The target is an archaeal RelE/ParE family toxin from a type II toxin-antitoxin system.

Target sequence: MVISQVVWSDKFRKEVTKIKDNKLKEKLQKPIENIIDSPELGKPLRYDLKGERTIYIKPYRLIYAYQGTVLYLLRFEHRKEVYK

Starting antibody Fv, numbered sequentially along each chain: VH: DVQLQESGPSLVKPSQTLSLTCSVTGDSIENMWLSWIRKFPGNRLEYMGYVSNLGFPTYNPSLKSRISITRDTSKNQYYLDLNSVTTEDTATYYCANLALEYWGQGTLVTVSA VL: DIVLTQSPATLSVTPGNSVSLSCRASQSVGNNLHWYQQKSHESPRLLIKAASTRESGIPSRFSGSGSGTDFTLSINSVETEDFGMYFCQQGKGFIATFGGGTKLEIK

Predicted complex (target, then binder):
């Protein structure tokens, strides 16, 4: 799968701009690059009717979807230990 | 209708810093991953690096610490700085998006004493 | 580094005939292989993305095929505006690389 566009949701943009820790913000870069390279890497969410997937970026999770060559970065939120 | 336009000097002396600006219209660079590419005499293309929409750059290892890609979101511009140039840096420089779908017109930079 | 080798370096063709241009990658790039046309004094123009997907506005006489390491750009019934340089490009691993190009010229 080849991604040619990366689209930020308004929610994702707001969540990322609130990050005060620049080291954490920089740590998002490589996971996003990995998803662009291989969008199928994330685990499907349990409400996967929208095709949403998640990856873990401790202690947060990034929720995304893709269709064709477009990657959608949807949410970035603190992950509580709700699954193991 | 995203448009990119390179600007900067056409002549740079050896050992100086080559500095170029890419001005973007039709979309905010806050939503874009943005690249610099150059084409040498003889038609060899080299991908120089990019800056993400998070503001963090990644560079071609062949350019090591000589290259810097930065941006100014308030001006909707991003920049290339290439330090310590030699005649081997003579090329046409292009700005483009990450997927290389949108290219600027290119600007020829000659490095000569 | 992923090296892209294009062949032939120059391809002479009479308009109306069909041609194929080759791009071989030193390691698999999946379908992350793209084709560009560049005419004199112009910027590169994306023709084919993701090995086989034609970019909007590109004539149907252009098509791409292949995956992994071996890729082909085909031009069916070459027209006079098709002469120029053709480059393949891969984006796997984030620092893109380009092939050396094939010059398509009138025979």
């Amino acid at each position: 799968m080849v991604i040619s566009q990366v689209v930020w949701s308004d929610k994702f943009r707001k969540e990322v701009t609130k990050i005060k820790d620049n080291k954490l913000k920089e740590k998002l870069q490589k996971p996003i690059e990995n998803i662009i390279d291989s969008p199928e890497l994330g685990k499907p969410l349990r409400y996967d009717l929208k095709g949403e997937r998640t990856i873990y970026i401790k202690p947060y999770r990034l929720i995304y979807a893709y269709q064709g060559t477009v990657l959608y970065l949807l949410r970035f939120e603190h992950r509580k230990e709700v699954y193991k | 209708d995203v448009q990119l336009q390179e600007s900067g000097p056409s002549l740079v002396k050896p050992s100086q810093t080559l500095s170029l600006t890419c001005s973007v219209t039709g979309d905010s660079i806050e939503n874009m991953w943005l690249s610099w590419i150059r084409k040498f005499p003889g038609n060899r293309l080299e991908y120089m690096g990019y800056v993400s929409n998070l503001g963090f750059p990644t560079y071609n290892p062949s350019l090591k610490s000589r290259i810097s890609i930065t941006r100014d979101t308030s001006k909707n511009q991003y920049y290339l700085d290439l330090n310590s140039v030699t005649t081997e840096d003579t090329a046409t420089y292009y700005c483009a998006n990450l997927a290389l779908e949108y290219w600027g017109q290119g600007t020829l930079v000659t490095v000569s004493a | 580094d992923i090296v892209l080798t294009q062949s032939p370096a120059t391809l002479s063709v009479t308009p109306g005939n069909s041609v194929s241009l080759s791009c071989r990658a030193s390691q698999s790039v999946g379908n992350n292989l793209h084709w560009y046309q560049q005419k004199s004094h112009e910027s590169p123009r994306l023709l084919i993305k993701a090995a086989s997907t034609r970019e909007s506005g590109i004539p149907s006489r252009f098509s791409g095929s292949g995956s992994g390491t071996d890729f082909t750009l085909s031009i069916n019934s070459v027209e006079t505006e098709d002469f120029g340089m053709y480059f393949c490009q891969q984006g796997k691993g984030f620092i893109a690389t380009f092939g050396g190009g094939t010059k398509l010229e009138i025979k």

All structures and changes in binding described here are computed predictions, not laboratory measurements.

Problem: Heavy L54 rests against target W8, K25 and L28. What does the replacement L54I do?

Solution: The predicted effect is strongly negative, and no reliable pose emerges. Branching next to the backbone may fit poorly here. The template, meaning the best design so far, stays unchanged.

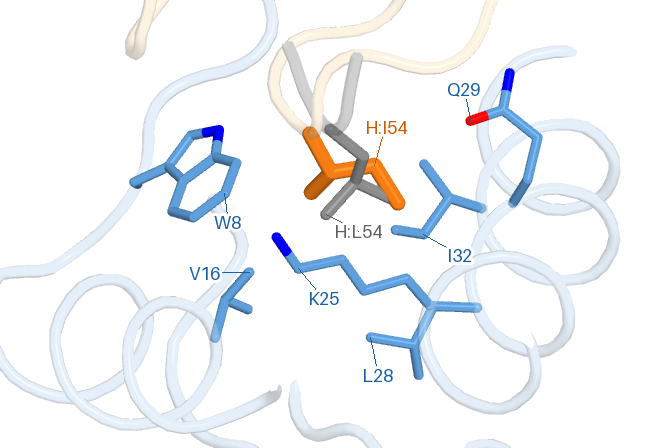
Heavy L54I, old side chain gray and new orange, with target W8, K25 and L28 in blue. Each close-up shows one of several predicted models, with close polar atoms joined by dashes; only those that persist from model to model count as bonds in the text.

Problem: Heavy A99, in CDR-H3, touches target S4. How does A99V fare?

Solution: The calculation disfavors it and cannot place the antibody confidently. There may be too little room for valine beside S4.

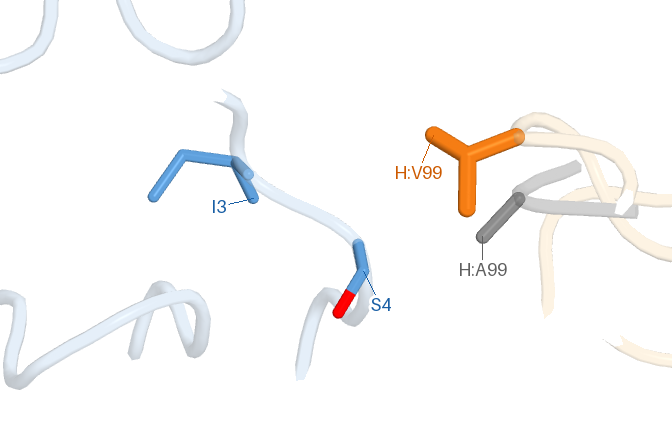
Heavy A99V with target I3 and S4.

Problem: What if heavy L54, against target W8, K25 and L28, undergoes L54F?

Solution: The predicted effect is neutral, so leucine stays. The ring keeps W8 and L28 and trades K25 for target F12, V16 and I32. Elsewhere, heavy E30 forms a salt bridge with target R13, while heavy N53 and light N32 hydrogen-bond to the target's V6 backbone and D37, respectively. This hydrophobic patch seems to accept a larger group without rewarding it.

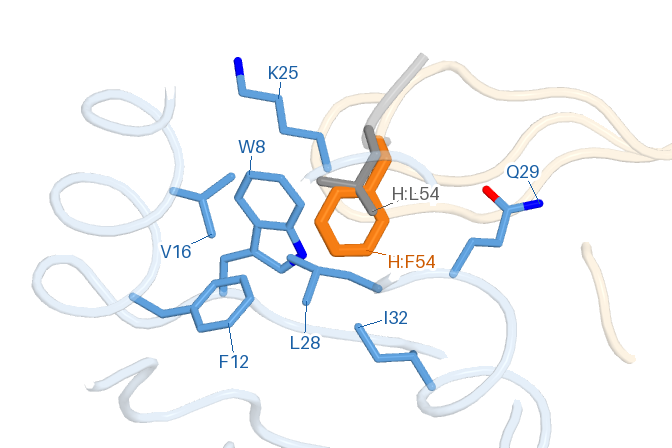
Heavy L54F with target W8, F12, V16, L28 and I32.

Problem: Heavy F56 lies along target K25 and E26, and its backbone hydrogen-bonds to target Q29. What follows from F56R?

Solution: This step is strongly disfavored, leaving the pose uncertain. Although K25 and E26 have charged tips, their hydrocarbon stems probably suit a nonpolar ring better than arginine.

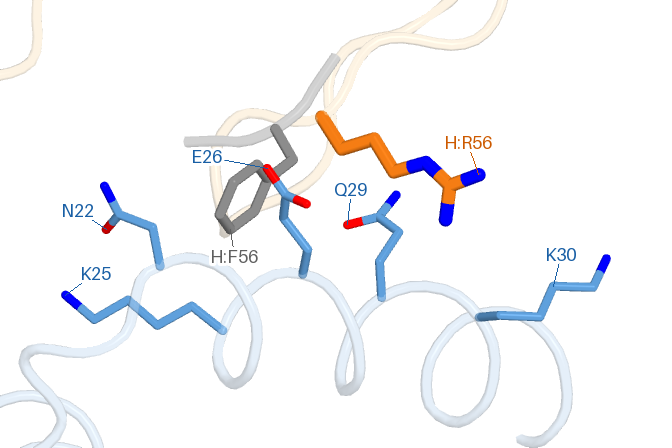
Heavy F56R with target K25, E26 and Q29.

Problem: Light K92 grazes target D37. What happens with K92D?

Solution: A large negative effect is predicted, with no dependable pose. Reversing the charge may turn a loose attraction to D37 into repulsion.

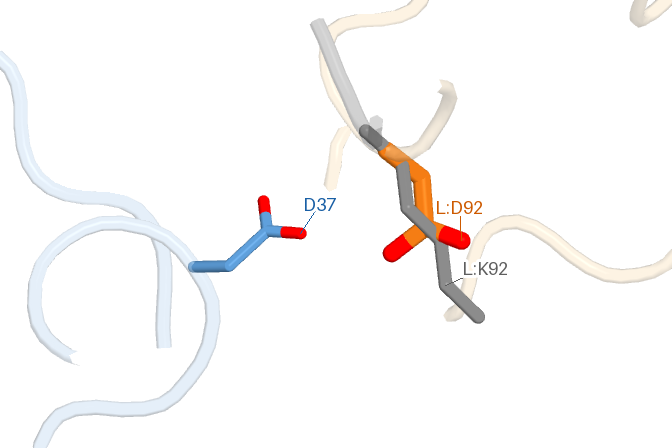
Light K92D, overlaid on the earlier pose, with target D37.

Problem: Light F94, in CDR-L3, sits against target E33 and I36. How does F94I compare?

Solution: The calculation favors it, and it enters the template. Isoleucine contacts target M1 and E33. Heavy N53 gains a hydrogen bond to the target's V6 backbone, while heavy E101 loses its bond to target S4. A smaller hydrophobic group may let the partners settle differently.

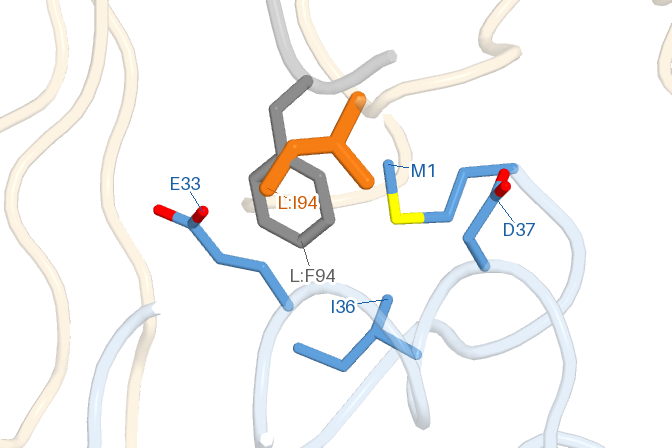
Light F94I with target M1, E33, I36 and D37.

Problem: Heavy F56 now covers target K25, E26 and Q29, keeping its backbone bond to Q29. What does F56H do?

Solution: The predicted effect is sharply negative, and the complex cannot be modelled confidently. Histidine is smaller and more polar, which suggests that an aromatic ring alone is not enough.

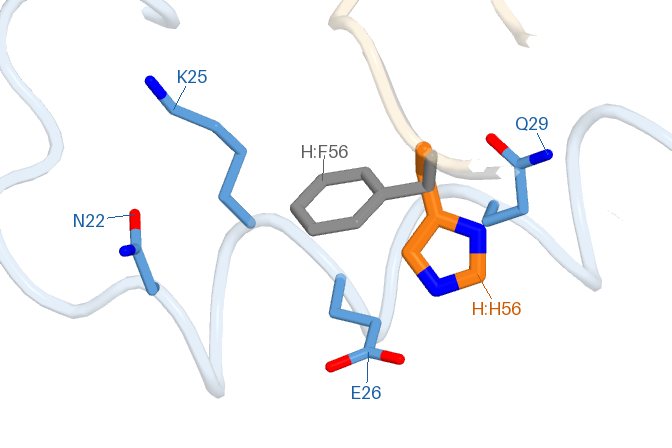
Heavy F56H, overlaid on the earlier pose, with target K25, E26 and Q29.

Problem: Light K49, a framework residue, only brushes target T69. What comes of K49L?

Solution: It is heavily disfavored and yields no trustworthy pose. So faint a contact does not explain the loss.

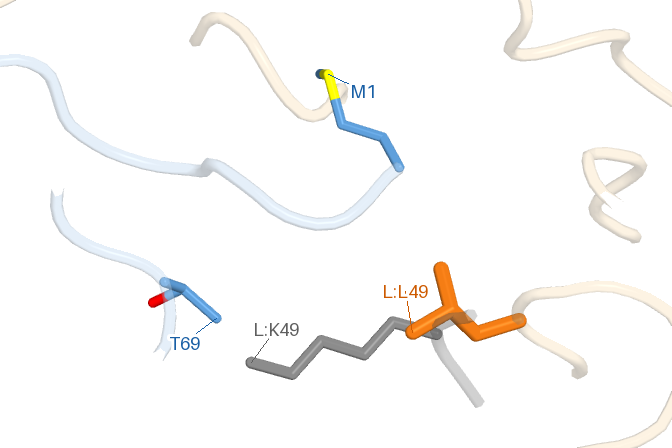
Light K49L with target M1 and T69.

Problem: Heavy A99 still rests on target S4. How does A99G fare?

Solution: The predicted effect is positive, and the replacement is kept. Glycine hardly meets S4, but heavy L98 now packs against it and heavy E101 regains its hydrogen bond there. Together with the valine result, this suggests that less bulk lets the neighboring residues approach.

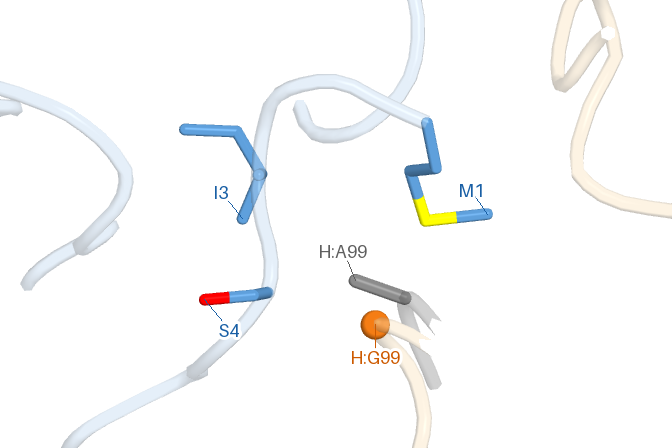
Heavy A99G with target M1, I3 and S4.

Problem: Heavy S52 hydrogen-bonds to target Q29. What is the effect of S52G?

Solution: The calculation strongly disfavors this step. The bond disappears, as does the packing of heavy F56 against Q29. Heavy E30 and N31 reach target W8, and an E30 salt bridge replaces N31's hydrogen bond to target R13. These gains apparently cannot make up for a hydroxyl that may position the loop.

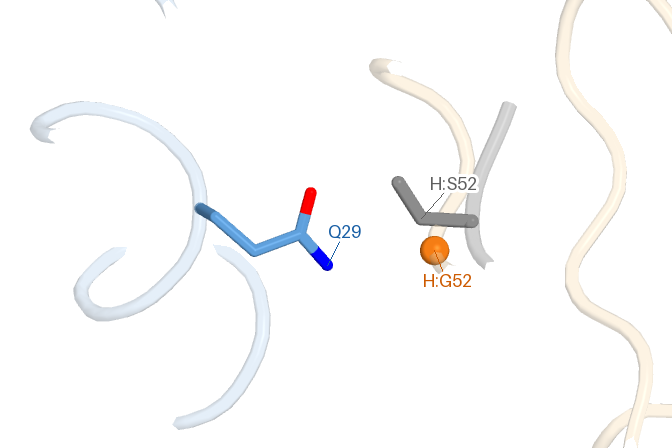
Heavy S52G with target Q29.

Problem: Light G91 makes marginal contact with target D37. What does G91N bring?

Solution: The prediction is essentially unchanged, and the template keeps glycine. Asparagine packs against target M1 and hydrogen-bonds to its backbone, while heavy E101 adds packing against target S4. Contacts with a possibly mobile chain end may be worth little.

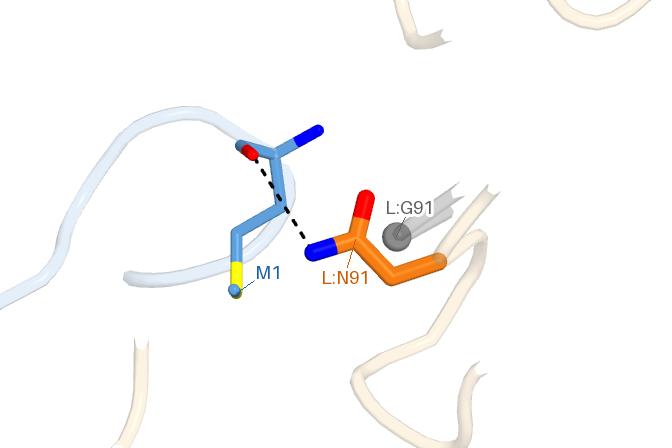
Light G91N with target M1.

Problem: Heavy F56 retains its contacts with target K25, E26 and Q29. How does F56R fare on the current template?

Solution: Again the predicted effect is strongly negative, with no reliable pose. The intervening replacements do not seem to relax the preference for phenylalanine.

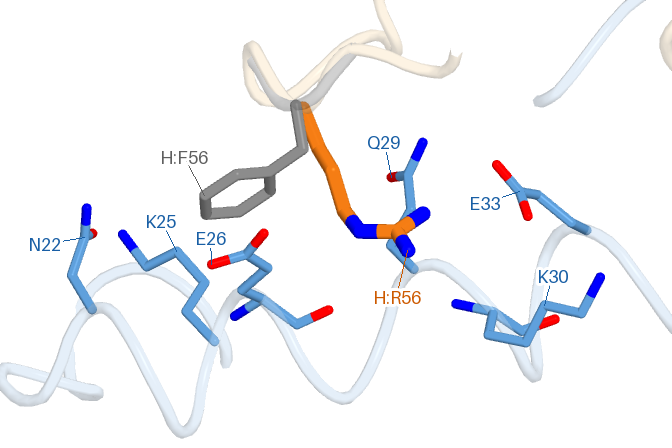
Heavy F56R, overlaid on the earlier pose, with target K25, E26, Q29 and E33.

Problem: Light N32, in CDR-L1, skims target V2 and D37. What happens with N32L?

Solution: The replacement is strongly disfavored, and the antibody's placement becomes uncertain. Leucine may sit poorly beside the charged D37, though such light contacts offer little evidence.

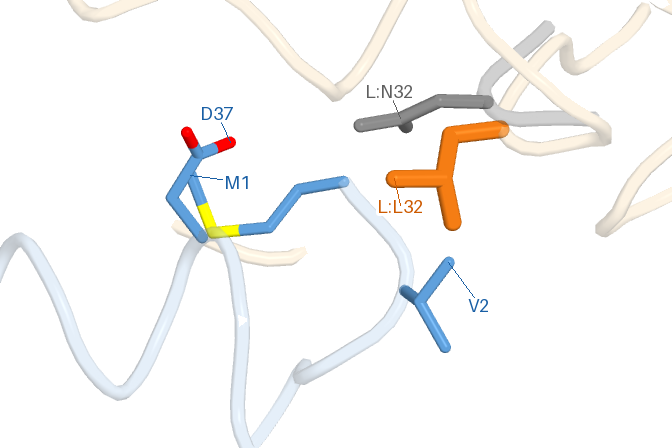
Light N32L, overlaid on the earlier pose, with target M1, V2 and D37.

Problem: The backbone of light G93 hydrogen-bonds to target D37. What does G93K do?

Solution: It is favored by the calculation and joins the template. Lysine itself scarcely touches D37, which now bonds to the backbone of light I94. A small loop shift or longer-range charge attraction could be responsible, but no salt bridge appears.

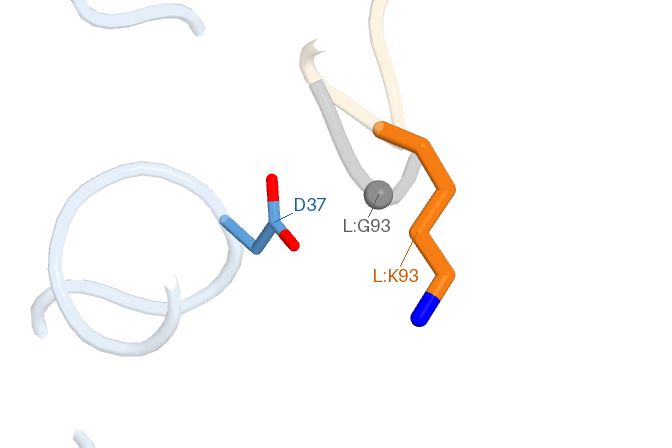
Light G93K with target D37.

Problem: Heavy Y50 both packs against and hydrogen-bonds to target E33. How does Y50N compare?

Solution: The predicted effect is large and negative. Asparagine finds no consistent target contact, and heavy F56 loses its backbone bond to target Q29, although heavy L98 gains contact with target I36. The shorter side chain probably cannot reach E33.

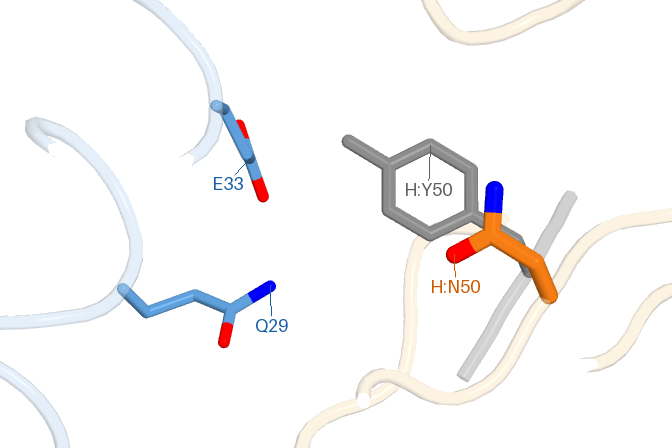
Heavy Y50N with target Q29 and E33.

Problem: Heavy N53 leans on target W8 and hydrogen-bonds to it. What follows from N53Q?

Solution: A positive effect is predicted, and the template takes it up. Glutamine preserves the W8 interactions, packs against target V6 and bonds to its backbone. The extra methylene likely helps the amide span these residues.

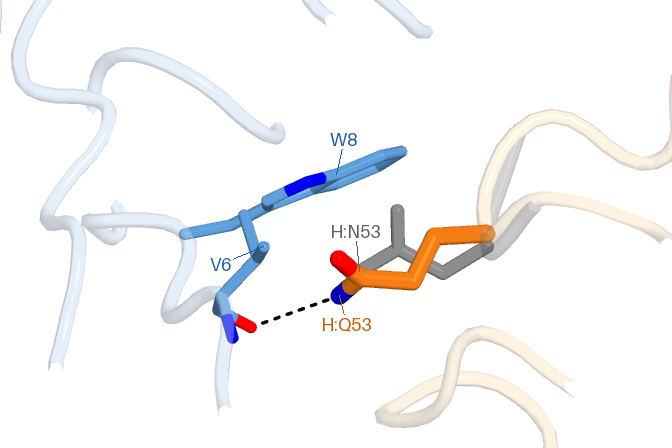
Heavy N53Q with target V6 and W8.

The best design combines heavy N53Q and A99G with light G93K and F94I. The calculation strongly favors it over the start and models its interface with confidence.

Final sequence: VH: DVQLQESGPSLVKPSQTLSLTCSVTGDSIENMWLSWIRKFPGNRLEYMGYVSQLGFPTYNPSLKSRISITRDTSKNQYYLDLNSVTTEDTATYYCANLGLEYWGQGTLVTVSA VL: DIVLTQSPATLSVTPGNSVSLSCRASQSVGNNLHWYQQKSHESPRLLIKAASTRESGIPSRFSGSGSGTDFTLSINSVETEDFGMYFCQQGKKIIATFGGGTKLEIK

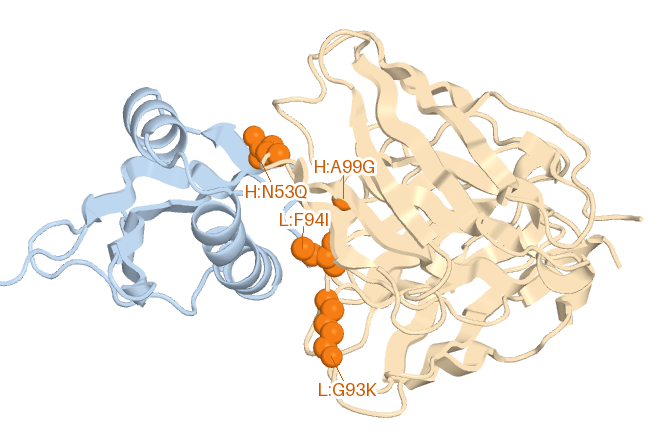
The final complex, target pale blue and binder pale orange, with side chains that differ from the start as orange spheres.

Against this target, the predictions favor an interface built around CDR-H2. Phenylalanine is preferred at heavy 56, over the target helix bearing K25, E26 and Q29, and leucine or phenylalanine at heavy 54, beside target W8 and L28. Heavy W33, never varied, packs against target V6, I32, E33 and I36. Around these hydrophobic contacts belong polar groups with suitable reach: heavy S52 for target Q29, heavy Y50 for target E33, and heavy Q53 for target V6 and W8.

Elsewhere, the predictions favor glycine at heavy 99, with heavy L98 and E101 meeting target S4, isoleucine at light 94 against target E33 and I36, and lysines at light 92 and 93 near target D37. They disfavor branching next to the backbone at heavy 54 or 99, arginine or histidine at heavy 56, shortening heavy Y50 or S52, an acid at light 92, and leucine in place of light N32 or K49, however peripheral those positions first appear.